# Mutating a helical minibinder against NusG

The binder covered a patch of NusG where strands and loops lie beside a helix, forming a largely nonpolar surface with charged residues around its rim. The target was the transcription termination/antitermination protein NusG from Spirochaetota, and the binder was a minibinder of 63 residues. All structures here were computed, and every statement about binding is a prediction drawn from a modelled interface, with nothing measured.

Target sequence: MGKKWYVLQVVVGGEDKVARSLEVLKEGFEKDEEKRGIIGNIRVPVEETQEIKNGKKRKVKRKMFPGYVFMEIGFPQALIDAKKIYSEIVLLNGVGTFIGARNDGLPQPIPDKEVEEILVRMGEIKKSVHKPTIAVDFEIGNKVRVVEGPFKDLSGKIETIDFEKGKVKVKIEIFGMPTPVDLDMVQIEKV

Starting binder sequence: DEEEERRRERRAEIELQFMRILARYLTEAEFKRLFRRLAKRNPEYYEEFREVFEEWKERKKRQ

Here is the predicted structure of the unmutated complex.
Amino acid sequence: MGKKWYVLQVVVGGEDKVARSLEVLKEGFEKDEEKRGIIGNIRVPVEETQEIKNGKKRKVKRKMFPGYVFMEIGFPQALIDAKKIYSEIVLLNGVGTFIGARNDGLPQPIPDKEVEEILVRMGEIKKSVHKPTIAVDFEIGNKVRVVEGPFKDLSGKIETIDFEKGKVKVKIEIFGMPTPVDLDMVQIEKV
Amino acid sequence: DEEEERRRERRAEIELQFMRILARYLTEAEFKRLFRRLAKRNPEYYEEFREVFEEWKERKKRQ
């Protein structure tokens, strides 16, 4: 309510550093009564892929929009206060500018619906990797095989289940070590 | 193969949507840089990105 989505243009490759700096700034704002609640969610959309390099399987995260960071900001109503917040953000190392400019010098927000559509469509790409699963009752201790994702064809036992989110933690042997891995239920099947 | 081609196509569709959304807010210089970056990432879909950029240029002329 009052926060809007904005897009920052940042140094390509520096998106995570900027996002971390923005999170630190947000934490500082939460300690200041006058600035509490100004900064909302900060998003650096990524896609996960798997590549084989030198015969080894690697999980690779790639930026969906290199050089851009999405963030929610509730600028103060008074223009001078809003410009102070603006300056604190754009002076962060690695930040270039906000996308868009109003006549008053503040950045142009992007309607929430348009940002949400992008984020939902990104979630649909991740879901298109998941095959529909038969409705089965998974239980802790069930032996399962991974059918999608970076751990495909590996097997393990279910350690925990979150039915509300459709998530499981599976203990998979990796190099002889049992390693808990977080998976979606659509990525596994009972053995 | 065909599954990877479908994934690349869906990614390109999402990036085209992103480009169209930002078209309303970017200067010509910023939009040209976005176009170049997205087209380089998706060389198979260069013409689709170019069409969005050219449509933007034509709309800007009318404004």

In the starting model, the binder's first helix laid I14, F18, I21 and Y25 across the patch, while its R11, E13 and R24 formed salt bridges with target E47, R121 and E114, respectively. The second helix reached the target segment from K63 to Y68. Each trial mutated the template, meaning the best design so far, and was compared with it. Mutated positions always belong to the binder.

## Trial 1: R to Q at position 11, R to K at position 33

Changing R to Q at position 11 and R to K at position 33 was predicted to impair binding. R11, in the first helix, had paired with target E47 and rested against M64, while R33, in the second, had no stable partner. The variant could not be placed reliably on the target. Neutral glutamine cannot form a salt bridge, a plausible cause, although the two mutations were not separated.

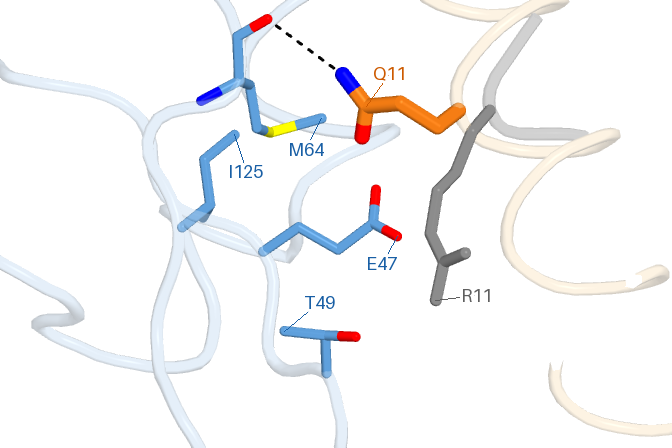
R to Q at position 11 beside target E47, T49, M64 and I125, with the old side chain in gray, the new one in orange and target residues in blue. The close-ups each come from a single predicted structure, whose polar contacts are dashed; only those that persist from model to model count as bonds in the text.

## Trial 2: R to Y at position 10, E to R at position 13

With R to Y at position 10 and E to R at position 13, predicted binding was weaker. On the first helix, R10 had leaned on target I125 and E13 had paired with target R121. No dependable binding geometry emerged afterward. Reversing the charge at 13 may have turned attraction to R121 into repulsion, but the tyrosine could also have contributed.

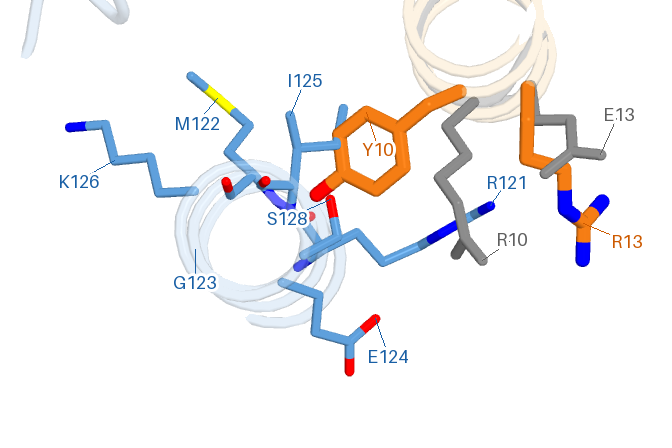
R to Y at position 10 and E to R at position 13, overlaid on the template's pose near target R121, M122 and I125.

## Trial 3: I to E at position 14

The single mutation I to E at position 14 was expected to reduce affinity. I14 had nestled among target M64, R121, M122 and I125, and without it the binder's placement became uncertain. Burying a carboxylate among mostly nonpolar groups means stripping away its water, a cost that nearby R121 apparently could not repay.

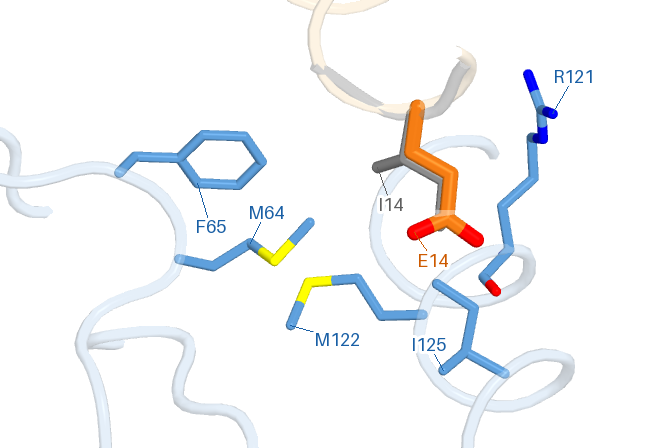
I to E at position 14, overlaid on the template's pose among target M64, F65, R121, M122 and I125.

## Trial 4: I to Q at position 14, R to Y at position 41

The design carrying I to Q at position 14 and R to Y at position 41 ranked lower. This pair again put a polar group at 14, and also removed a second-helix arginine that had hydrogen bonded to the backbone of target K63 and lain against P66. The resulting complex was too uncertain to read contacts from, and either loss might have been responsible.

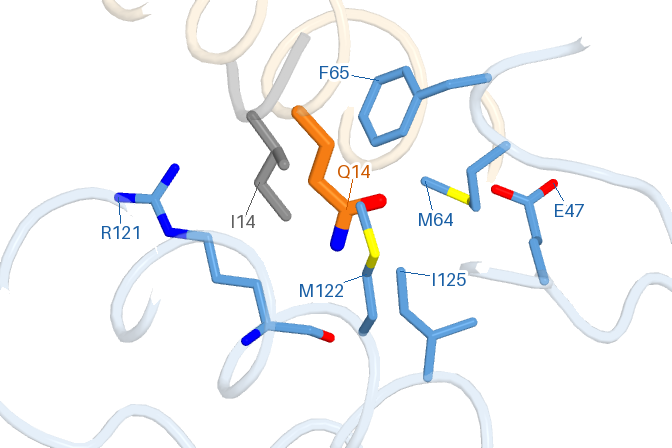
I to Q at position 14, with target M64, F65, R121, M122 and I125.

## Trial 5: F to Y at position 18, Y to K at position 25

After F to Y at position 18 and Y to K at position 25, the modelled interface deteriorated. F18 had sat centrally against target F65, Y68, F70 and I118, and Y25, at the end of the first helix, had covered I99, Q108 and I110. The variant had no well-defined position on NusG. Adding a hydroxyl at one greasy site and a charge at the other could each have disturbed packing.

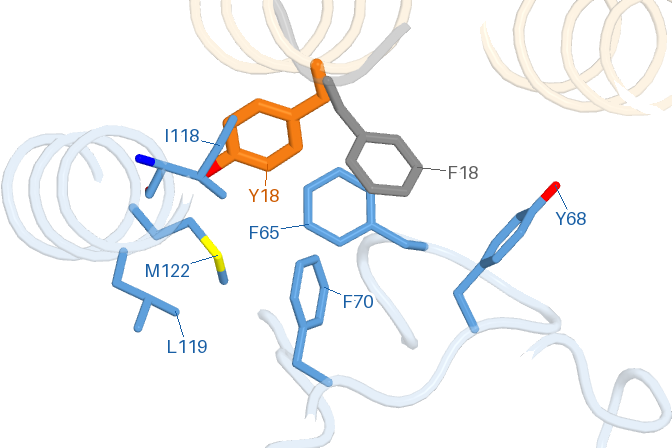
F to Y at position 18, overlaid on the template's pose near target F65, Y68, F70 and I118.

## Trial 6: F to Y at position 18, Y to F at position 25

Pairing F to Y at position 18 with Y to F at position 25 also gave weaker predicted binding. Both sites stayed aromatic, yet the model again failed to settle on an arrangement. The shared tyrosine at 18 was a natural suspect, since a buried hydroxyl needs room and a partner, but removing the hydroxyl at 25 may have mattered too.

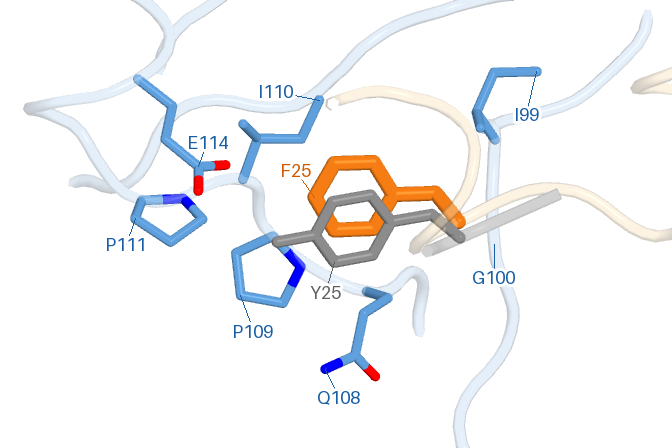
Y to F at position 25, overlaid on the template's pose near target I99, Q108, I110 and E114.

## Trial 7: E to Q at position 15

Mutating E to Q at position 15 was expected to enhance affinity greatly. E15, in the first helix, had simply rested against target M64. Q15 hydrogen bonded to the M64 backbone and also contacted F65. Glutamine has nearly the shape of glutamate, but its amide can donate a hydrogen bond and carries no charge to bury, which probably suited this nonpolar loop. Elsewhere, binder R37 gained contact with target V12, and binder R41 with target R62. This variant became the template.

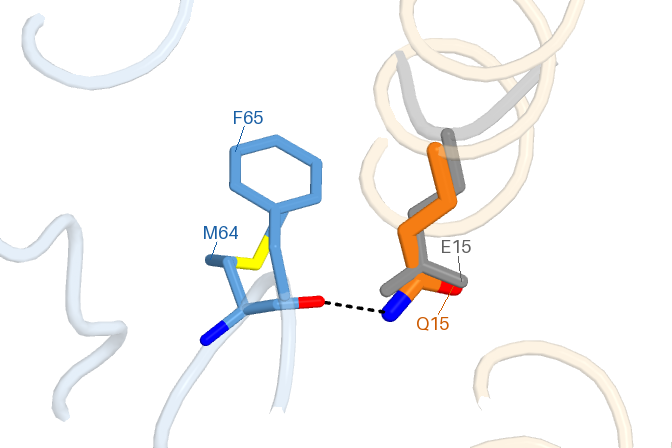
E to Q at position 15, next to target M64 and F65.

## Trial 8: Q to L at position 17, L to M at position 26

Together, Q to L at position 17 and L to M at position 26 were predicted to improve binding. In the template, Q17 had hydrogen bonded to target E117 and R121 while touching I118. L17 gave up those bonds and lay against I118 and R121. M26, in the loop after the first helix, kept the leucine's contact with target I99.

Binder L22 also reached target I110, Y25 formed a hydrogen bond to E114, and R33 met Q9. Nonpolar packing may have been worth more than hydrogen bonds for which water competes, though neither mutation could be credited alone. Both were carried forward in the new template.

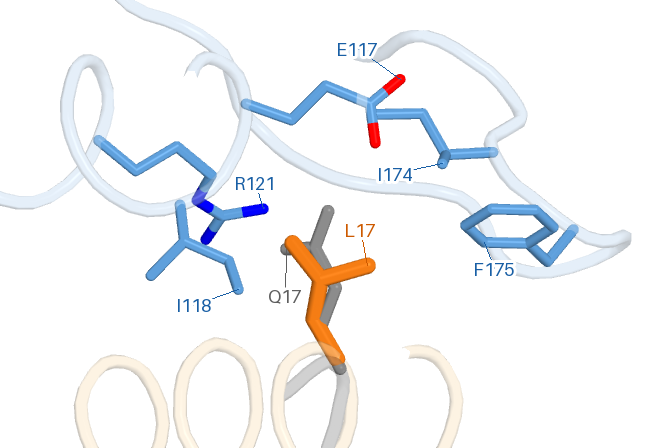
Q to L at position 17 near target E117, I118 and R121, with the old binder overlaid on the new pose.

## Trial 9: F to V at position 18

The modelled interface deteriorated with F to V at position 18. Valine still touched target F65 and I118 but no longer reached Y68 or F70. Neighbouring contacts rearranged: binder I14 traded target F65 for I125, L17 left I118, and L22 left V7. Being hydrophobic was apparently insufficient here, as the site seemed to need the reach of a ring.

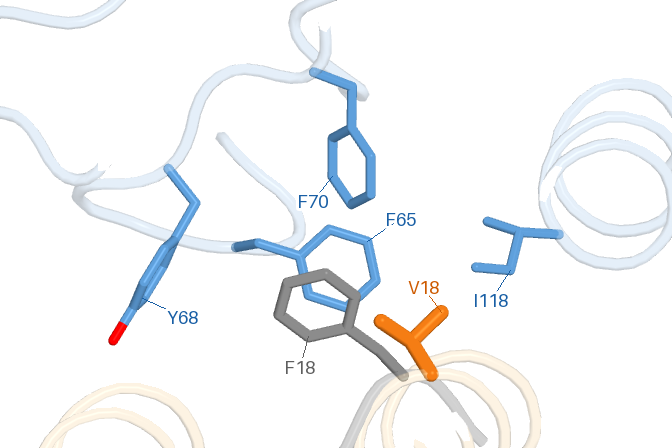
F to V at position 18, among target F65, Y68, F70 and I118.

## Trial 10: L to W at position 34, R to Q at position 41

Predicted binding was much weaker with L to W at position 34 and R to Q at position 41, both in the second helix. W34 still touched target Y68 but lacked the hydrogen bond that L34 had made to it through the backbone. Q41 kept the bond to the K63 backbone, while losing the template's salt bridge to E47 and its contacts with R62 and P66.

The binder shifted, and its F18 parted from target Y68. Extra bulk at 34 and a shorter, neutral side chain at 41 were both plausible causes. Removing the positive charge close to target R62 was evidently not enough to compensate.

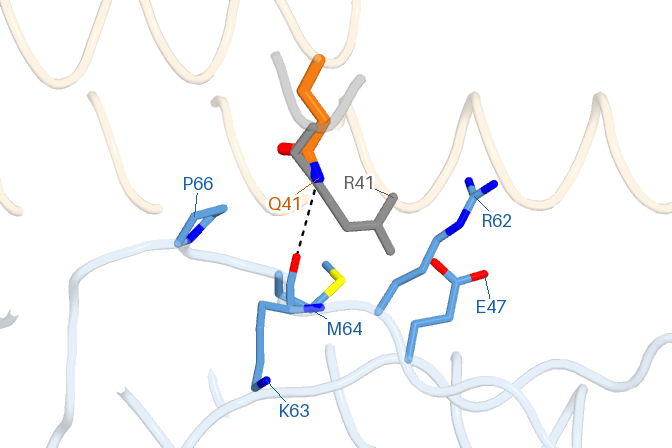
R to Q at position 41, near target E47, R62, K63 and P66.

## Trial 11: R to A at position 33

R to A at position 33 left predicted binding essentially unchanged. R33 had hydrogen bonded to target Q9 and lain against it, whereas alanine only grazed Q9 and Y68. Binder R37 picked up contact with Q9, perhaps making up for the loss. The arginine's hydrogen bond thus appeared dispensable, but the template was retained.

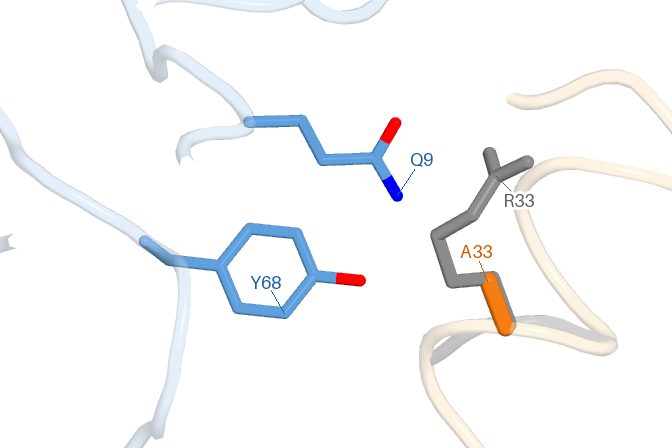
R to A at position 33, beside target Q9 and Y68.

## Trial 12: R to I at position 24, E to V at position 30

Combining R to I at position 24 with E to V at position 30 was predicted to impair binding severely. R24 had formed a salt bridge with target E114, and E30, in the second helix, had brushed Y68, F98, I99 and G100. Neither replacement held a lasting contact. Binder Y25 also lost its hydrogen bond to E114, and Q15 its contact with F65. Leaving E114 without these partners may have been costly, as may placing β-branched residues in helices.

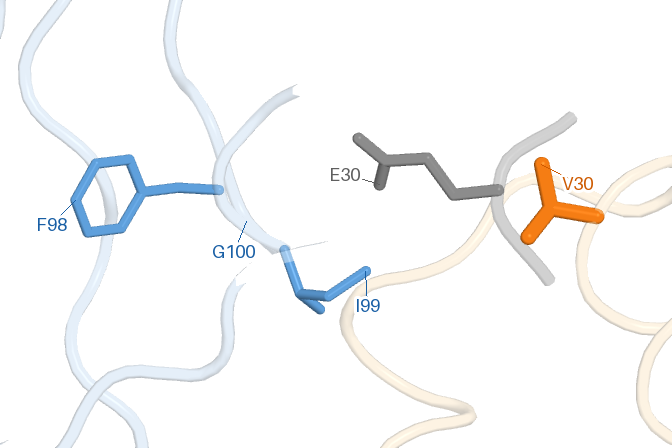
E to V at position 30, near target F98, I99 and G100.

## Trial 13: F to Y at position 18, Y to R at position 25

A variant with F to Y at position 18 and Y to R at position 25 ranked far lower. The template's Y25 had covered target Q108, I110 and P111 while bonding to E114. Arginine could in principle have paired with that glutamate, but no trustworthy complex was obtained. Tyrosine at 18 had now accompanied three different replacements at 25, which strengthened the suspicion against it without isolating its effect.

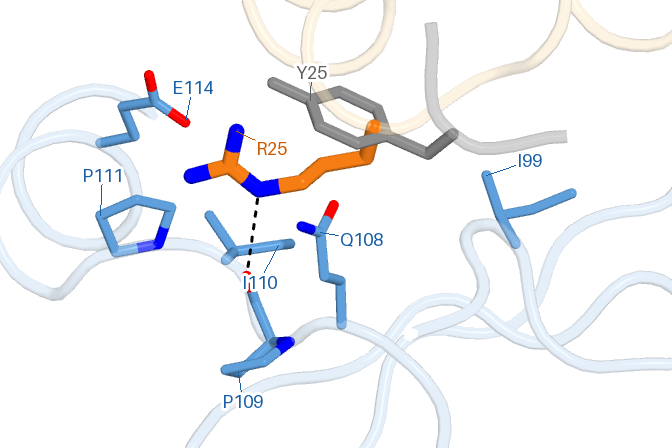
Y to R at position 25, with target Q108, I110, P111 and E114.

## Trial 14: E to A at position 30

On its own, E to A at position 30 was expected to reduce affinity. The glutamate's faint contacts around target F98 to G100 disappeared, and binder L22 moved from target V7 and I110 to Y68. Such marginal direct contacts did not explain the result well, and E30 may instead have helped position the binder's helices.

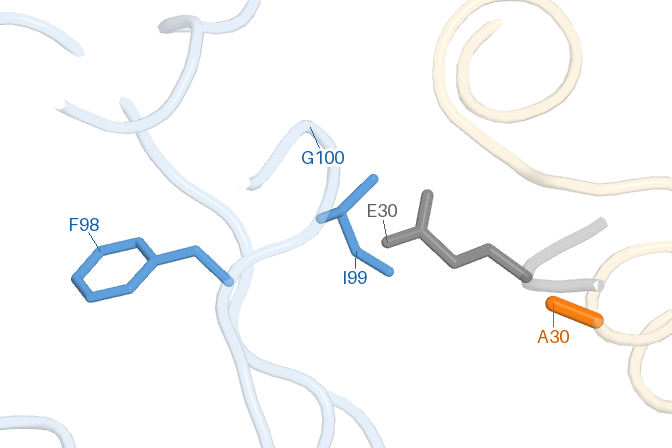
E to A at position 30, alongside target F98, I99 and G100.

## Trial 15: L to I at position 38, W to Y at position 56

Introducing L to I at position 38 and W to Y at position 56 weakened predicted binding. Both leucine and isoleucine at 38 touched target F65, and neither aromatic residue at 56, in the third helix, engaged the target persistently. The contacts offered no explanation, though altered packing within the binder was possible.

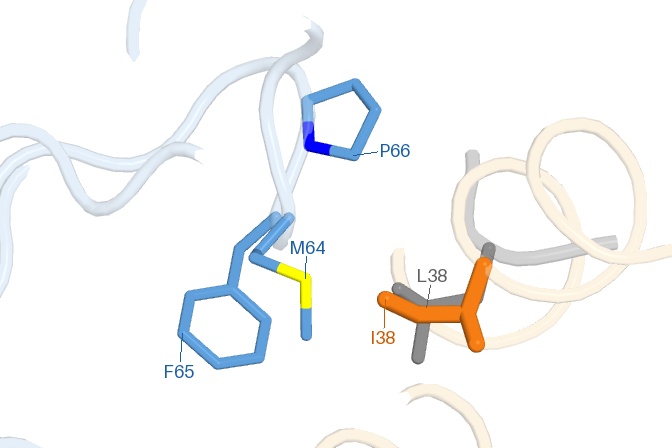
L to I at position 38, near target M64, F65 and P66.

## Trial 16: E to R at position 13, R to K at position 37

The combination of E to R at position 13 and R to K at position 37 ranked lower. In this template, position 13 had no regular target partner before or after mutation. K37 preserved the contacts with target V12 and Y68 but lost the arginine's hydrogen bonds to the backbone of V10 and G67. Binder L34 also lost its backbone bond to Y68. Arginine's broad guanidinium group can bridge carbonyls more readily than lysine's amine, making 37 the likelier, though unproven, cause.

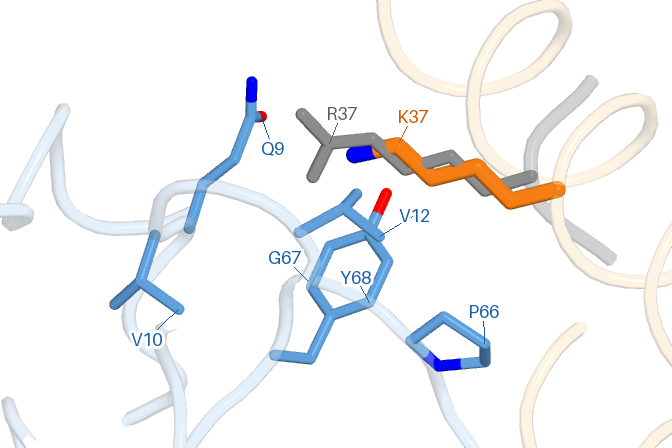
R to K at position 37, among target V10, V12, G67 and Y68.

## Trial 17: F to W at position 18, R to L at position 33

With F to W at position 18 and R to L at position 33, the modelled interface deteriorated sharply. W18 retained target F65, F70 and I118 but lost Y68, while binder I14 came away from F65 and L22 from V7. L33 touched target Q9 without hydrogen bonding. Since alanine had been tolerated at 33, the larger ring at 18 seemed the more probable problem.

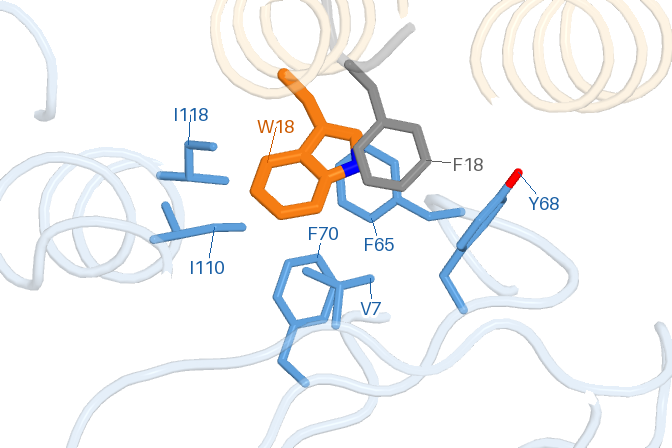
F to W at position 18, surrounded by target F65, Y68, F70 and I118.

## Trial 18: I to L at position 14, I to W at position 21

Changing I to L at position 14 and I to W at position 21 was expected to reduce affinity substantially. L14 kept target M64, R121 and M122 but missed F65. W21, on the same helix, left I118, reached V7 and I110, and added a hydrogen bond to E114. Meanwhile, binder L22 lost V7, and Y25 and L34 lost their bonds to E114 and Y68, respectively. The tryptophan may have gained contacts by displacing its neighbours, although the leucine's share remained unknown.

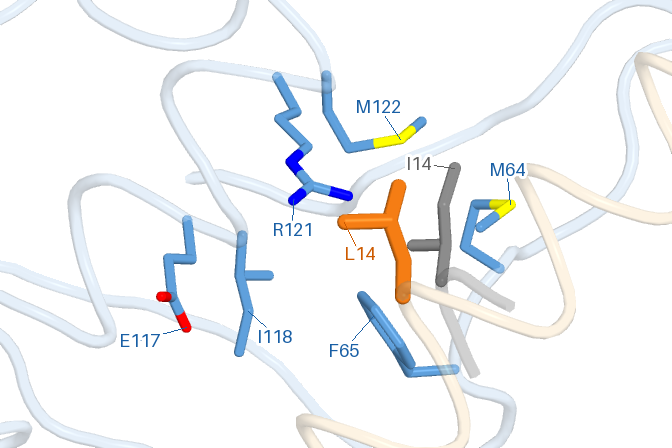
I to L at position 14, among target M64, F65, R121 and M122.

## The final design

The best design was the template from trial 8, carrying E to Q at position 15, Q to L at position 17 and L to M at position 26. Its interface was modelled with confidence, and its predicted binding was far stronger than that of the starting design.

Final binder sequence: DEEEERRRERRAEIQLLFMRILARYMTEAEFKRLFRRLAKRNPEYYEEFREVFEEWKERKKRQ

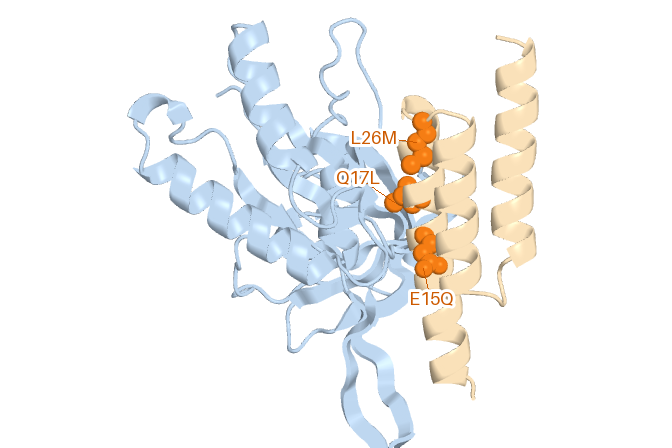
The whole final complex, with the target in pale blue, the binder in pale orange and the side chains that differ from the start as orange spheres.

## What the predictions favored against NusG

The predictions favored a closely fitted nonpolar face on the first helix: F18 against target F65, Y68, F70 and I118, flanked by I14 at the target's methionines and I21 at I118. Beside it, they favored neutral Q15 bonding to the M64 backbone, the clearest single gain. L17 and M26 were favored as a pair.

Around the rim, the preferred design met target E47 with R11 and R41, and target E114 with R24 and Y25. Its R37 and R41 bonded to the target backbone, and L34 and L38 lay against Y68 and F65. Support for these residues came from paired mutations and was less certain. Position 33 tolerated alanine, whereas position 30 preferred glutamate despite its slight contact.

The predictions argued against acidic side chains at 14 or 15 and against shrinking F18. More tentatively, they disfavored tyrosine or tryptophan at 18, tryptophan at 21 or 34, and replacing the arginines that reached the target's glutamates and backbone.